User: The target is a bacterial PD(D/E)XK endonuclease domain-containing protein, and the binder is an 88-residue minibinder.

Target: MAKQKTQKQNIGNAGEYYIASRLSALNFVATITLGRAEKYDILTLSPKGKLSKISIKTKEVENTNGFILSIKDETGQSDDFYYIFVKLNEFEREPDFWVIPSNIVCPLLREGHDKWRNTLGKNNKKHGVSNVRYLPIRLKGSDKLYYPQNWETKMEKYYKNLEQLL

Starting binder: MNAEEARRMLEDVLPPTLLEAQADLKMHLLEVEYDFEDSPRVQRRAARLWRYIDDHPEMTEAQIEELQAKIREVIEVAEEDEEAAAAQ

Predicted starting complex, target first:
Amino acid sequence: MAKQKTQKQNIGNAGEYYIASRLSALNFVATITLGRAEKYDILTLSPKGKLSKISIKTKEVENTNGFILSIKDETGQSDDFYYIFVKLNEFEREPDFWVIPSNIVCPLLREGHDKWRNTLGKNNKKHGVSNVRYLPIRLKGSDKLYYPQNWETKMEKYYKNLEQLL
Amino acid sequence: MNAEEARRMLEDVLPPTLLEAQADLKMHLLEVEYDFEDSPRVQRRAARLWRYIDDHPEMTEAQIEELQAKIREVIEVAEEDEEAAAAQ
């Protein structure tokens, strides 16, 4: 069968289904909202009784060295709200994923974008507000200008860390 | 975003040997990847160019020429996809 490009909606669904299956295997109740919740894709109840809201951000391999988010992801953080970032790897190997509290994600995106806005661009003018945000997996080159030096270490702590949801 | 807006953002930056210029190019390439939802060819080229910048923070003259050629390719493909969409 010829290799076909996966549509963007199906990539997102694959990430959601993958995470829900991993949670179910750990005795979580995992419910996919099917777009009926404004900001989250999964509502989960841990075997210890903790209820969490989860936003899933999914990518294929080979796009960028991080995740593209939007201006909407700068706000709405809370103690029960998490992001899970999923790199599918075309299922040619096990997907990679990171479980990050919204209280970490939202300020990271806001502060990174604010630093970029305050860097002078062409004609010595500040940049305007972009609708795009970026969360790096690794810090390379110019990423070091806009993200905390310890971010790679934090990403390692979030790697496959579903224990945060217990 | 349309192809002409992408051209202005991508072709009109400071010298790419500067980290700030690289950051601007990378931000604009993320905007292209985000905004060209119906143009997978554009999205792929923007993502590849983004990685190229990451892989070459100390660009040689040859790499700068290659970068500029890759920018032109992103814009050309965006123009082609816009023309194809308008013909529908």

Where do they meet?

Expert: The binder's second helix lies across a hydrophobic patch formed by the target's I68, V132 and Y134, and extends toward W116, H127, S142 and Y146. Its third helix meets the target's E62–N65 loop and K140. Every structure and binding effect here, however plausible, is a prediction and not a measurement.

User: Each round alters the template, meaning the best design so far. What does A47G do in round 1?

Expert: It ranks better and becomes the template. In helix 3, alanine grazes the target's E62 and N63, whereas glycine grazes N63 and T64. The binder's P40 gains contact with target Q4, and its R44 no longer sits near the like-charged K5. Removing the methyl group may let the helix settle more comfortably against the loop.

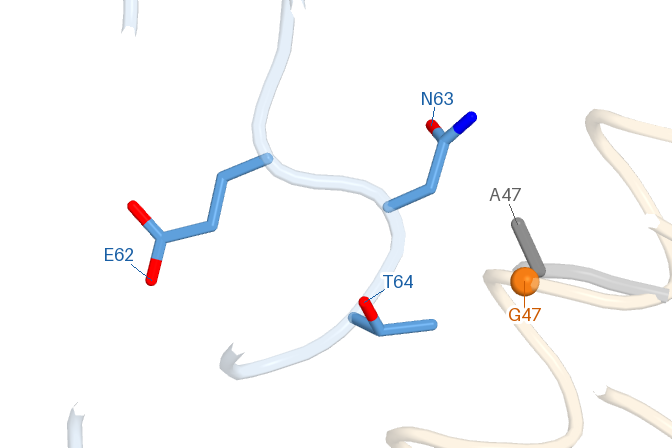
A47G beside E62, N63 and T64, with the old side chain gray, the new one orange and target residues blue. These views use one predicted model apiece and draw its polar contacts as dashes; only those that persist from model to model count as bonds in the text.

User: And E33K, in helix 2?

Expert: Predicted affinity is lower, so the template stays. Glutamate rests against the target's I68, but lysine only brushes N63. The binder's Y34 also leaves I68, and its D54 loses a hydrogen bond to target N65. Poorer coverage of I68 may explain the loss.

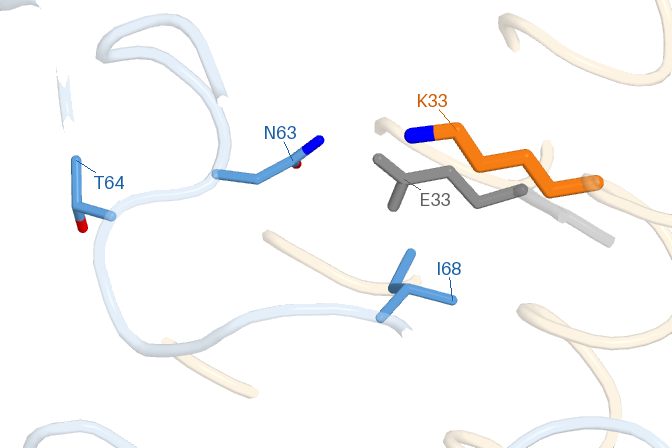
E33K with the target's N63, T64 and I68.

User: What about Q43N, in helix 3?

Expert: It is inferior by the score and is dropped. The shorter amide gives up a faint contact with the target's N63. The binder's P40 leaves target Q4, while its E37 gains a salt bridge to K8. These mixed changes offer no clear explanation.

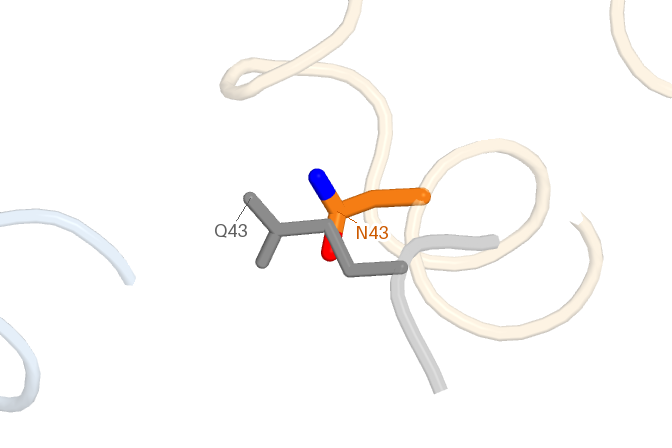
Q43N, with no target residue close enough to be drawn.

User: Round 4 combines L19F/L30I/E31L/R48L. How does it fare?

Expert: It ranks far worse, and no reliable complex emerges. In the template, L19 touches the target's S142, L30 covers I68 and Y134, E31 hydrogen-bonds to S130, and R48 skims N63. Leucine cannot keep E31's hydrogen bond, but any of the four could contribute.

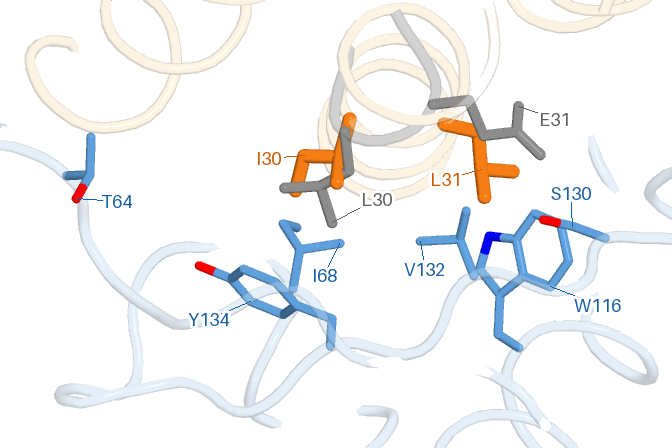
L30I and E31L near the target's I68, S130, V132 and Y134.

User: What does L30I do alone?

Expert: The ranking is about the same, and the template keeps leucine. Isoleucine still covers the target's I68 and Y134 and adds V132, while the binder's K26 loses its hydrogen bond to target S142. The patch seems to accept either aliphatic shape, so L30I alone does not account for round 4.

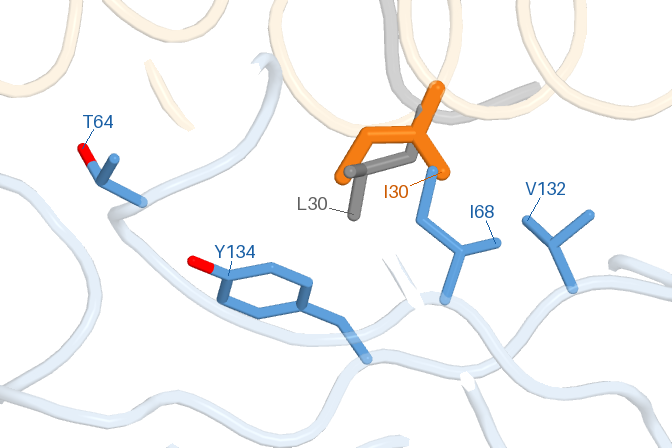
L30I against the target's I68, V132 and Y134.

User: How about A23G/Q43L?

Expert: There is no real predicted change, and neither is kept. In helix 2, glycine reduces alanine's contact with the target's Y146 to a graze. Leucine at 43 skims N63 just as glutamine does. The binder's K26 trades its hydrogen bond to target S142 for one to the K140 backbone, and other small gains and losses may cancel.

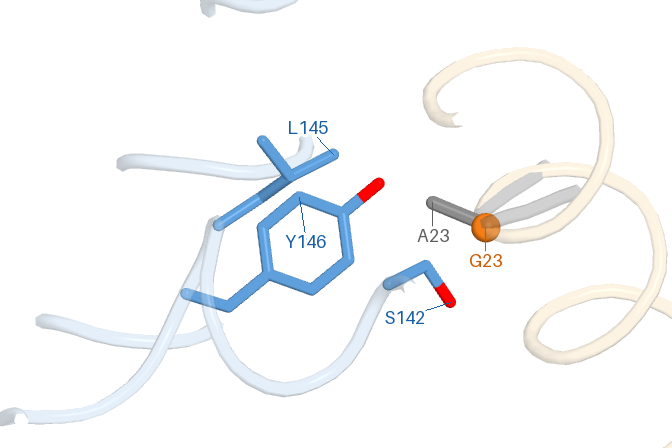
A23G near the target's S142, L145 and Y146.

User: Round 7 is E20D/E33K/W50H/K70R. What happens?

Expert: This is a predicted gain, and all four enter the template. The binder's K33 now hydrogen-bonds to the target's N63 while touching I68. In helix 3, the smaller H50 keeps tryptophan's contacts with target T64 and Y134 but releases N65. In helix 2, D20 leaves target T119 and grazes L145. Binder position 70, in helix 4, has no lasting target contact either way. No substitution can take sole credit, and since E33K alone ranks worse, its effect appears to depend on context.

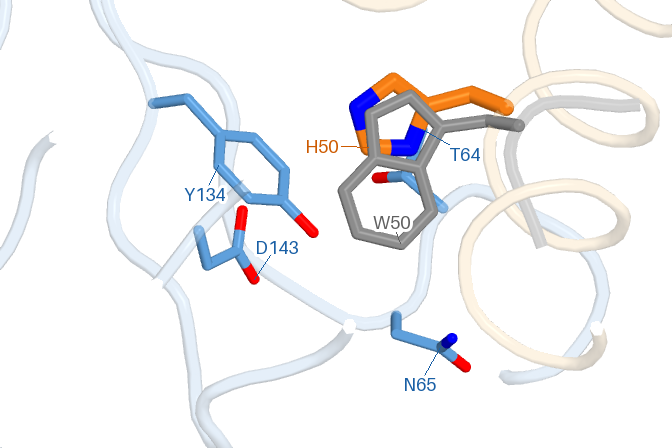
W50H with the target's T64, N65, Y134 and D143.

User: What comes of M27I/H28E/R44W/H50Q?

Expert: A large predicted loss, with the binder's placement left uncertain. The template's M27 leans on the target's W116, H28 brushes that ring, H50 meets T64 and Y134, and R44 lies near K5. Losing flexible methionine or the ring at 50 could spoil the fit, but the effects cannot be separated.

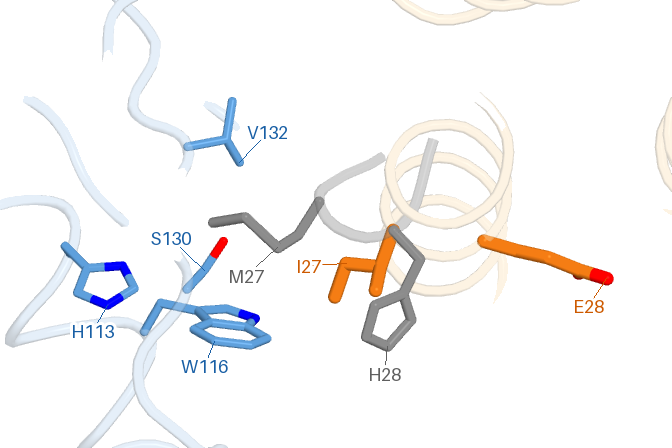
M27I and H28E, laid onto the earlier design's pose, near the target's H113, W116, S130 and V132.

User: And D12E/L19M/L30E/R51M?

Expert: This set is far inferior by the score and yields no dependable binding mode. L30E puts a charge where leucine covers the target's I68, V132 and Y134. R51M removes the group that hydrogen-bonds to the backbone of target V61, E62 and N63. Both are plausible causes, though the changes at D12, near target K122, and L19, against G141, S142 and L145, may also matter.

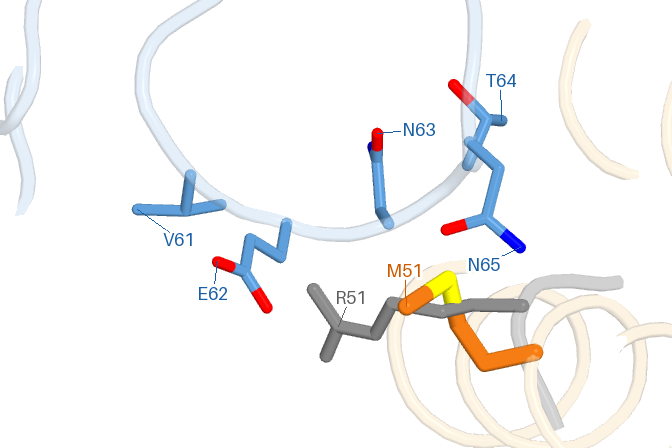
R51M beside the target's loop from V61 to N65.

User: What is the outcome of E11F/K26L/K33F/R44M?

Expert: Predicted affinity is much lower, and the arrangement is unresolved. Hydrophobic side chains cannot reproduce K26's hydrogen bond to the target's S142, its salt bridge to D143, or K33's hydrogen bond to N63. The binder's E11 and R44 have little to lose at the interface, so suspicion falls on replacing the lysines, without proof.

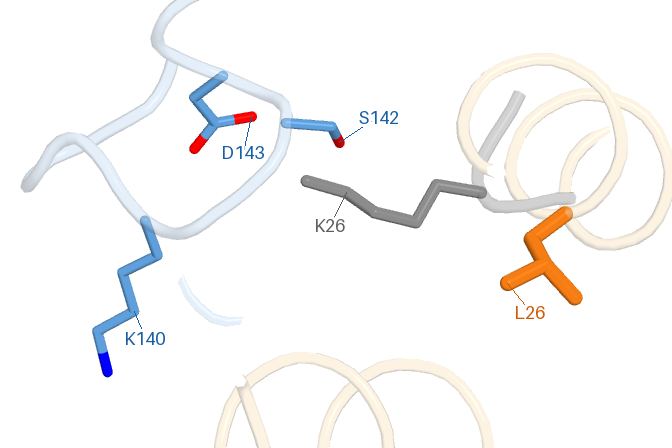
K26L, laid onto the earlier design's pose, with the target's K140, S142 and D143.

User: Round 11 tries D24F/H50V. How does it compare?

Expert: It ranks far worse, with no trustworthy docking. The template's D24, in helix 2, hydrogen-bonds to the target's W116 and H127, which a phenyl ring cannot do. Valine at 50 may also be too short to reach target T64 and Y134. Either could be responsible.

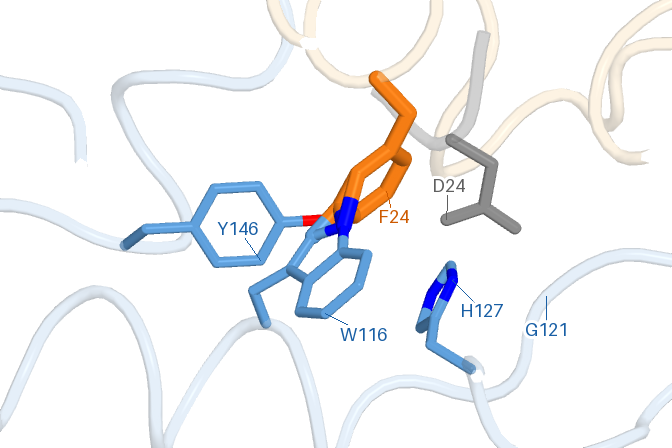
D24F among the target's W116, G121, H127 and Y146.

User: What about L19V/Q22D/D24S/R48V?

Expert: The predicted loss is large, and the complex is poorly defined. Serine lacks D24's charge and reach toward the target's W116 and H127, and valine shortens the side chain lying against target G141, S142 and L145. The template's Q22 and R48 only skim target S142 and E62, respectively. Two losses now involve replacing D24, though neither isolates it.

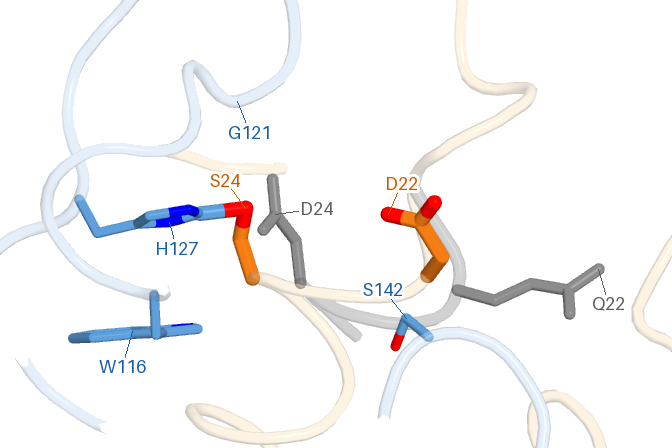
D24S and Q22D near the target's W116, G121, H127 and S142.

User: And D20L?

Expert: It is inferior by the score, so aspartate stays. Aspartate grazes the target's L145, and leucine adds only glancing contacts with T119 and Y146. The binder's D24 loses its hydrogen bond to target W116, which may outweigh new salt bridges from binder D12 and R48 to target K122 and E62.

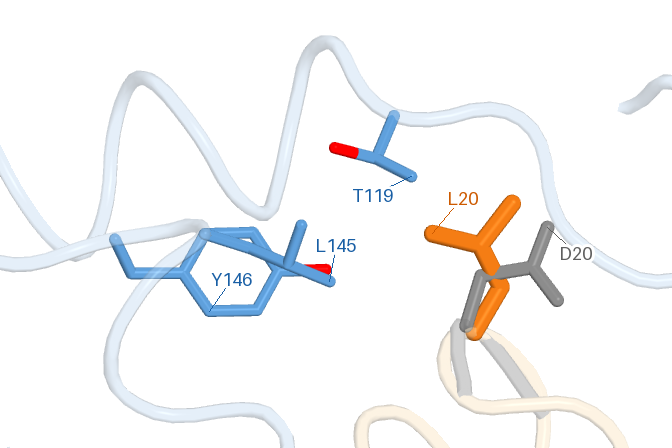
D20L near the target's T119, L145 and Y146.

User: How does D12W/A23N/K33M/Y34K do?

Expert: It ranks far worse, and the binder shifts on the target. N23 forms hydrogen bonds to the target's S142 and Y146, but M33 loses lysine's bond to N63, and K34 keeps only V132 of tyrosine's contacts with S70 and V132. W12, like aspartate, hardly reaches target K122. The binder's L19 leaves target G141 and S142, and its D24 loses the bond to W116. The new hydrogen bonds apparently cannot make up for this.

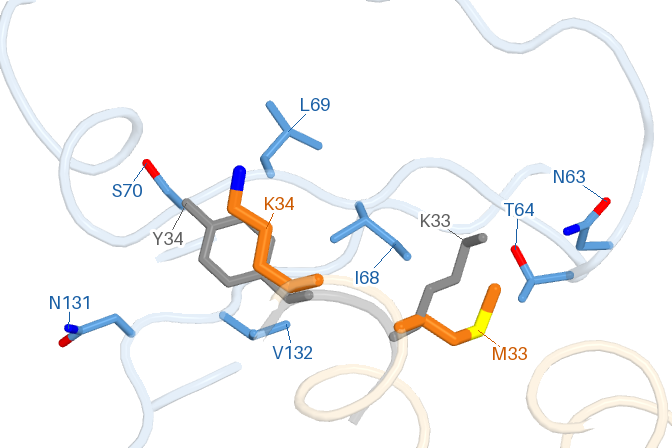
Y34K and K33M with the target's N63, T64, I68, S70 and V132.

User: Round 15 pairs A23N/R51N. What is the result?

Expert: Predicted affinity is far lower, and the binder has no settled position. Asparagine at 51 is probably too short for arginine's hydrogen bonds to the target's V61–N63 backbone. At 23, a polar amide replaces a methyl group against target Y146. Each position figures in an earlier large loss, so the blame stays open.

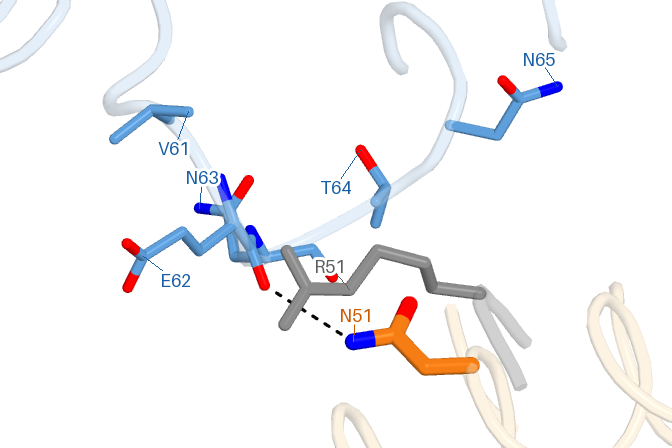
R51N beside the target's V61, E62, N63, T64 and N65.

User: What does A23I/Q43N give?

Expert: It is superior by the score and becomes the template. Where alanine meets the target's Y146, isoleucine lies against T119 and has a backbone hydrogen bond with W116. The binder's V13 and P15 gain backbone hydrogen bonds with target K122, and its D20 also meets that lysine, while its L19 leaves G141, S142 and L145. Position 43 has no lasting contact before or after. The larger hydrophobic side chain may reseat this end of helix 2, though A23I is not tested alone.

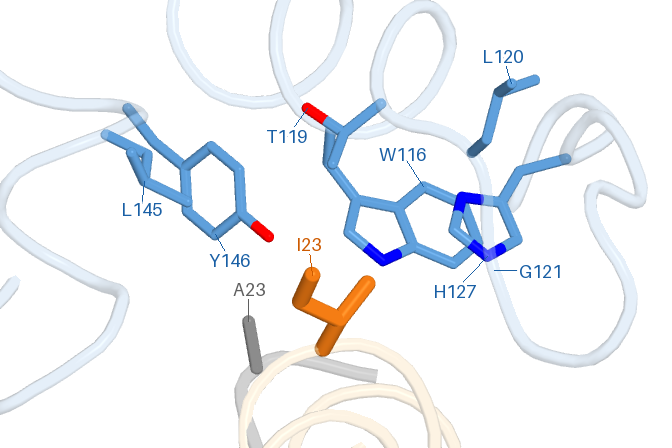
A23I with the target's W116, T119, H127 and Y146.

User: And P15L/F36Y, both in binder loops?

Expert: A large predicted loss follows, with no credible placement. The template's P15 has a backbone hydrogen bond with the target's K122, while F36 makes no sustained target contact. Proline's rigidity may shape the turn that meets K122, but an effect of F36Y cannot be excluded.

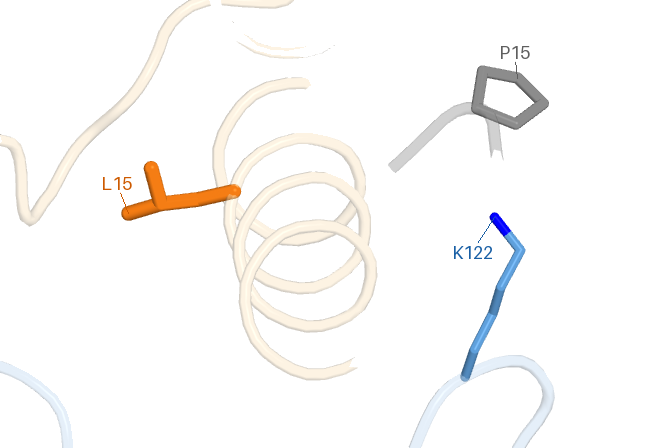
P15L, laid onto the earlier design's pose, beside the target's K122.

User: What about K26F?

Expert: It ranks far worse, and the binding mode becomes uncertain. The template's K26 hydrogen-bonds to the target's S142 and K140 backbone and forms a salt bridge with D143. Phenylalanine can do none of this. This lone substitution agrees with round 10, which includes K26L, and suggests that the spot needs a positive hydrogen-bond donor.

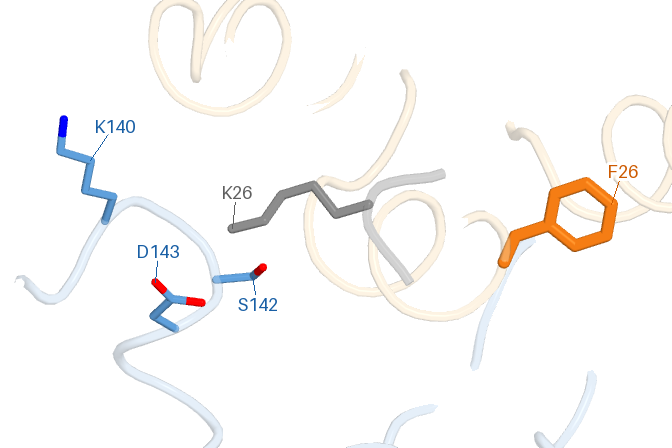
K26F, laid onto the earlier design's pose, with the target's K140, S142 and D143.

User: Which design is best overall?

Expert: The round 16 design, carrying E20D/A23I/E33K/Q43N/A47G/W50H/K70R. It ranks far better than the start, and its interface is predicted with confidence.

Final binder: MNAEEARRMLEDVLPPTLLDAQIDLKMHLLEVKYDFEDSPRVNRRAGRLHRYIDDHPEMTEAQIEELQARIREVIEVAEEDEEAAAAQ

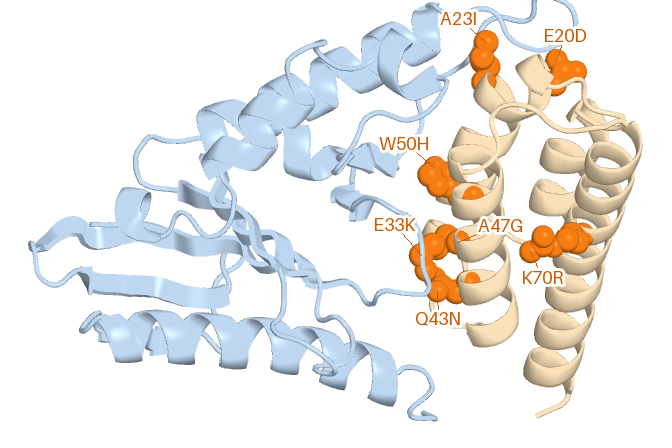
The whole final complex, with the target pale blue, the binder pale orange and side chains that differ from the start as orange spheres.

User: So what does this target want from a binder?

Expert: The predictions favor a hydrophobic face on helix 2, bordered by well-placed polar groups. The binder's I23 lies against the target's T119, M27 against W116, leucine or isoleucine at 30 against I68, V132 and Y134, and Y34 against S70 and V132.

Among the binder's polar residues, K26 has the clearest support, pairing with the target's S142 and D143. D24 hydrogen-bonds to target H127, E31 to S130 and K33 to N63, while D20 and the backbone at V13 and P15 hold target K122. In helix 3, the predictions favor glycine at 47, a ring at 50 against target T64 and Y134, and a long arginine at 51 reaching the V61–N63 backbone.

They disfavor hydrophobic replacements at binder positions 20 and 26. Replacing P15, D24 or R51, putting a charge at 30 and placing asparagine at 23 also look risky, although that evidence comes only from combined substitutions.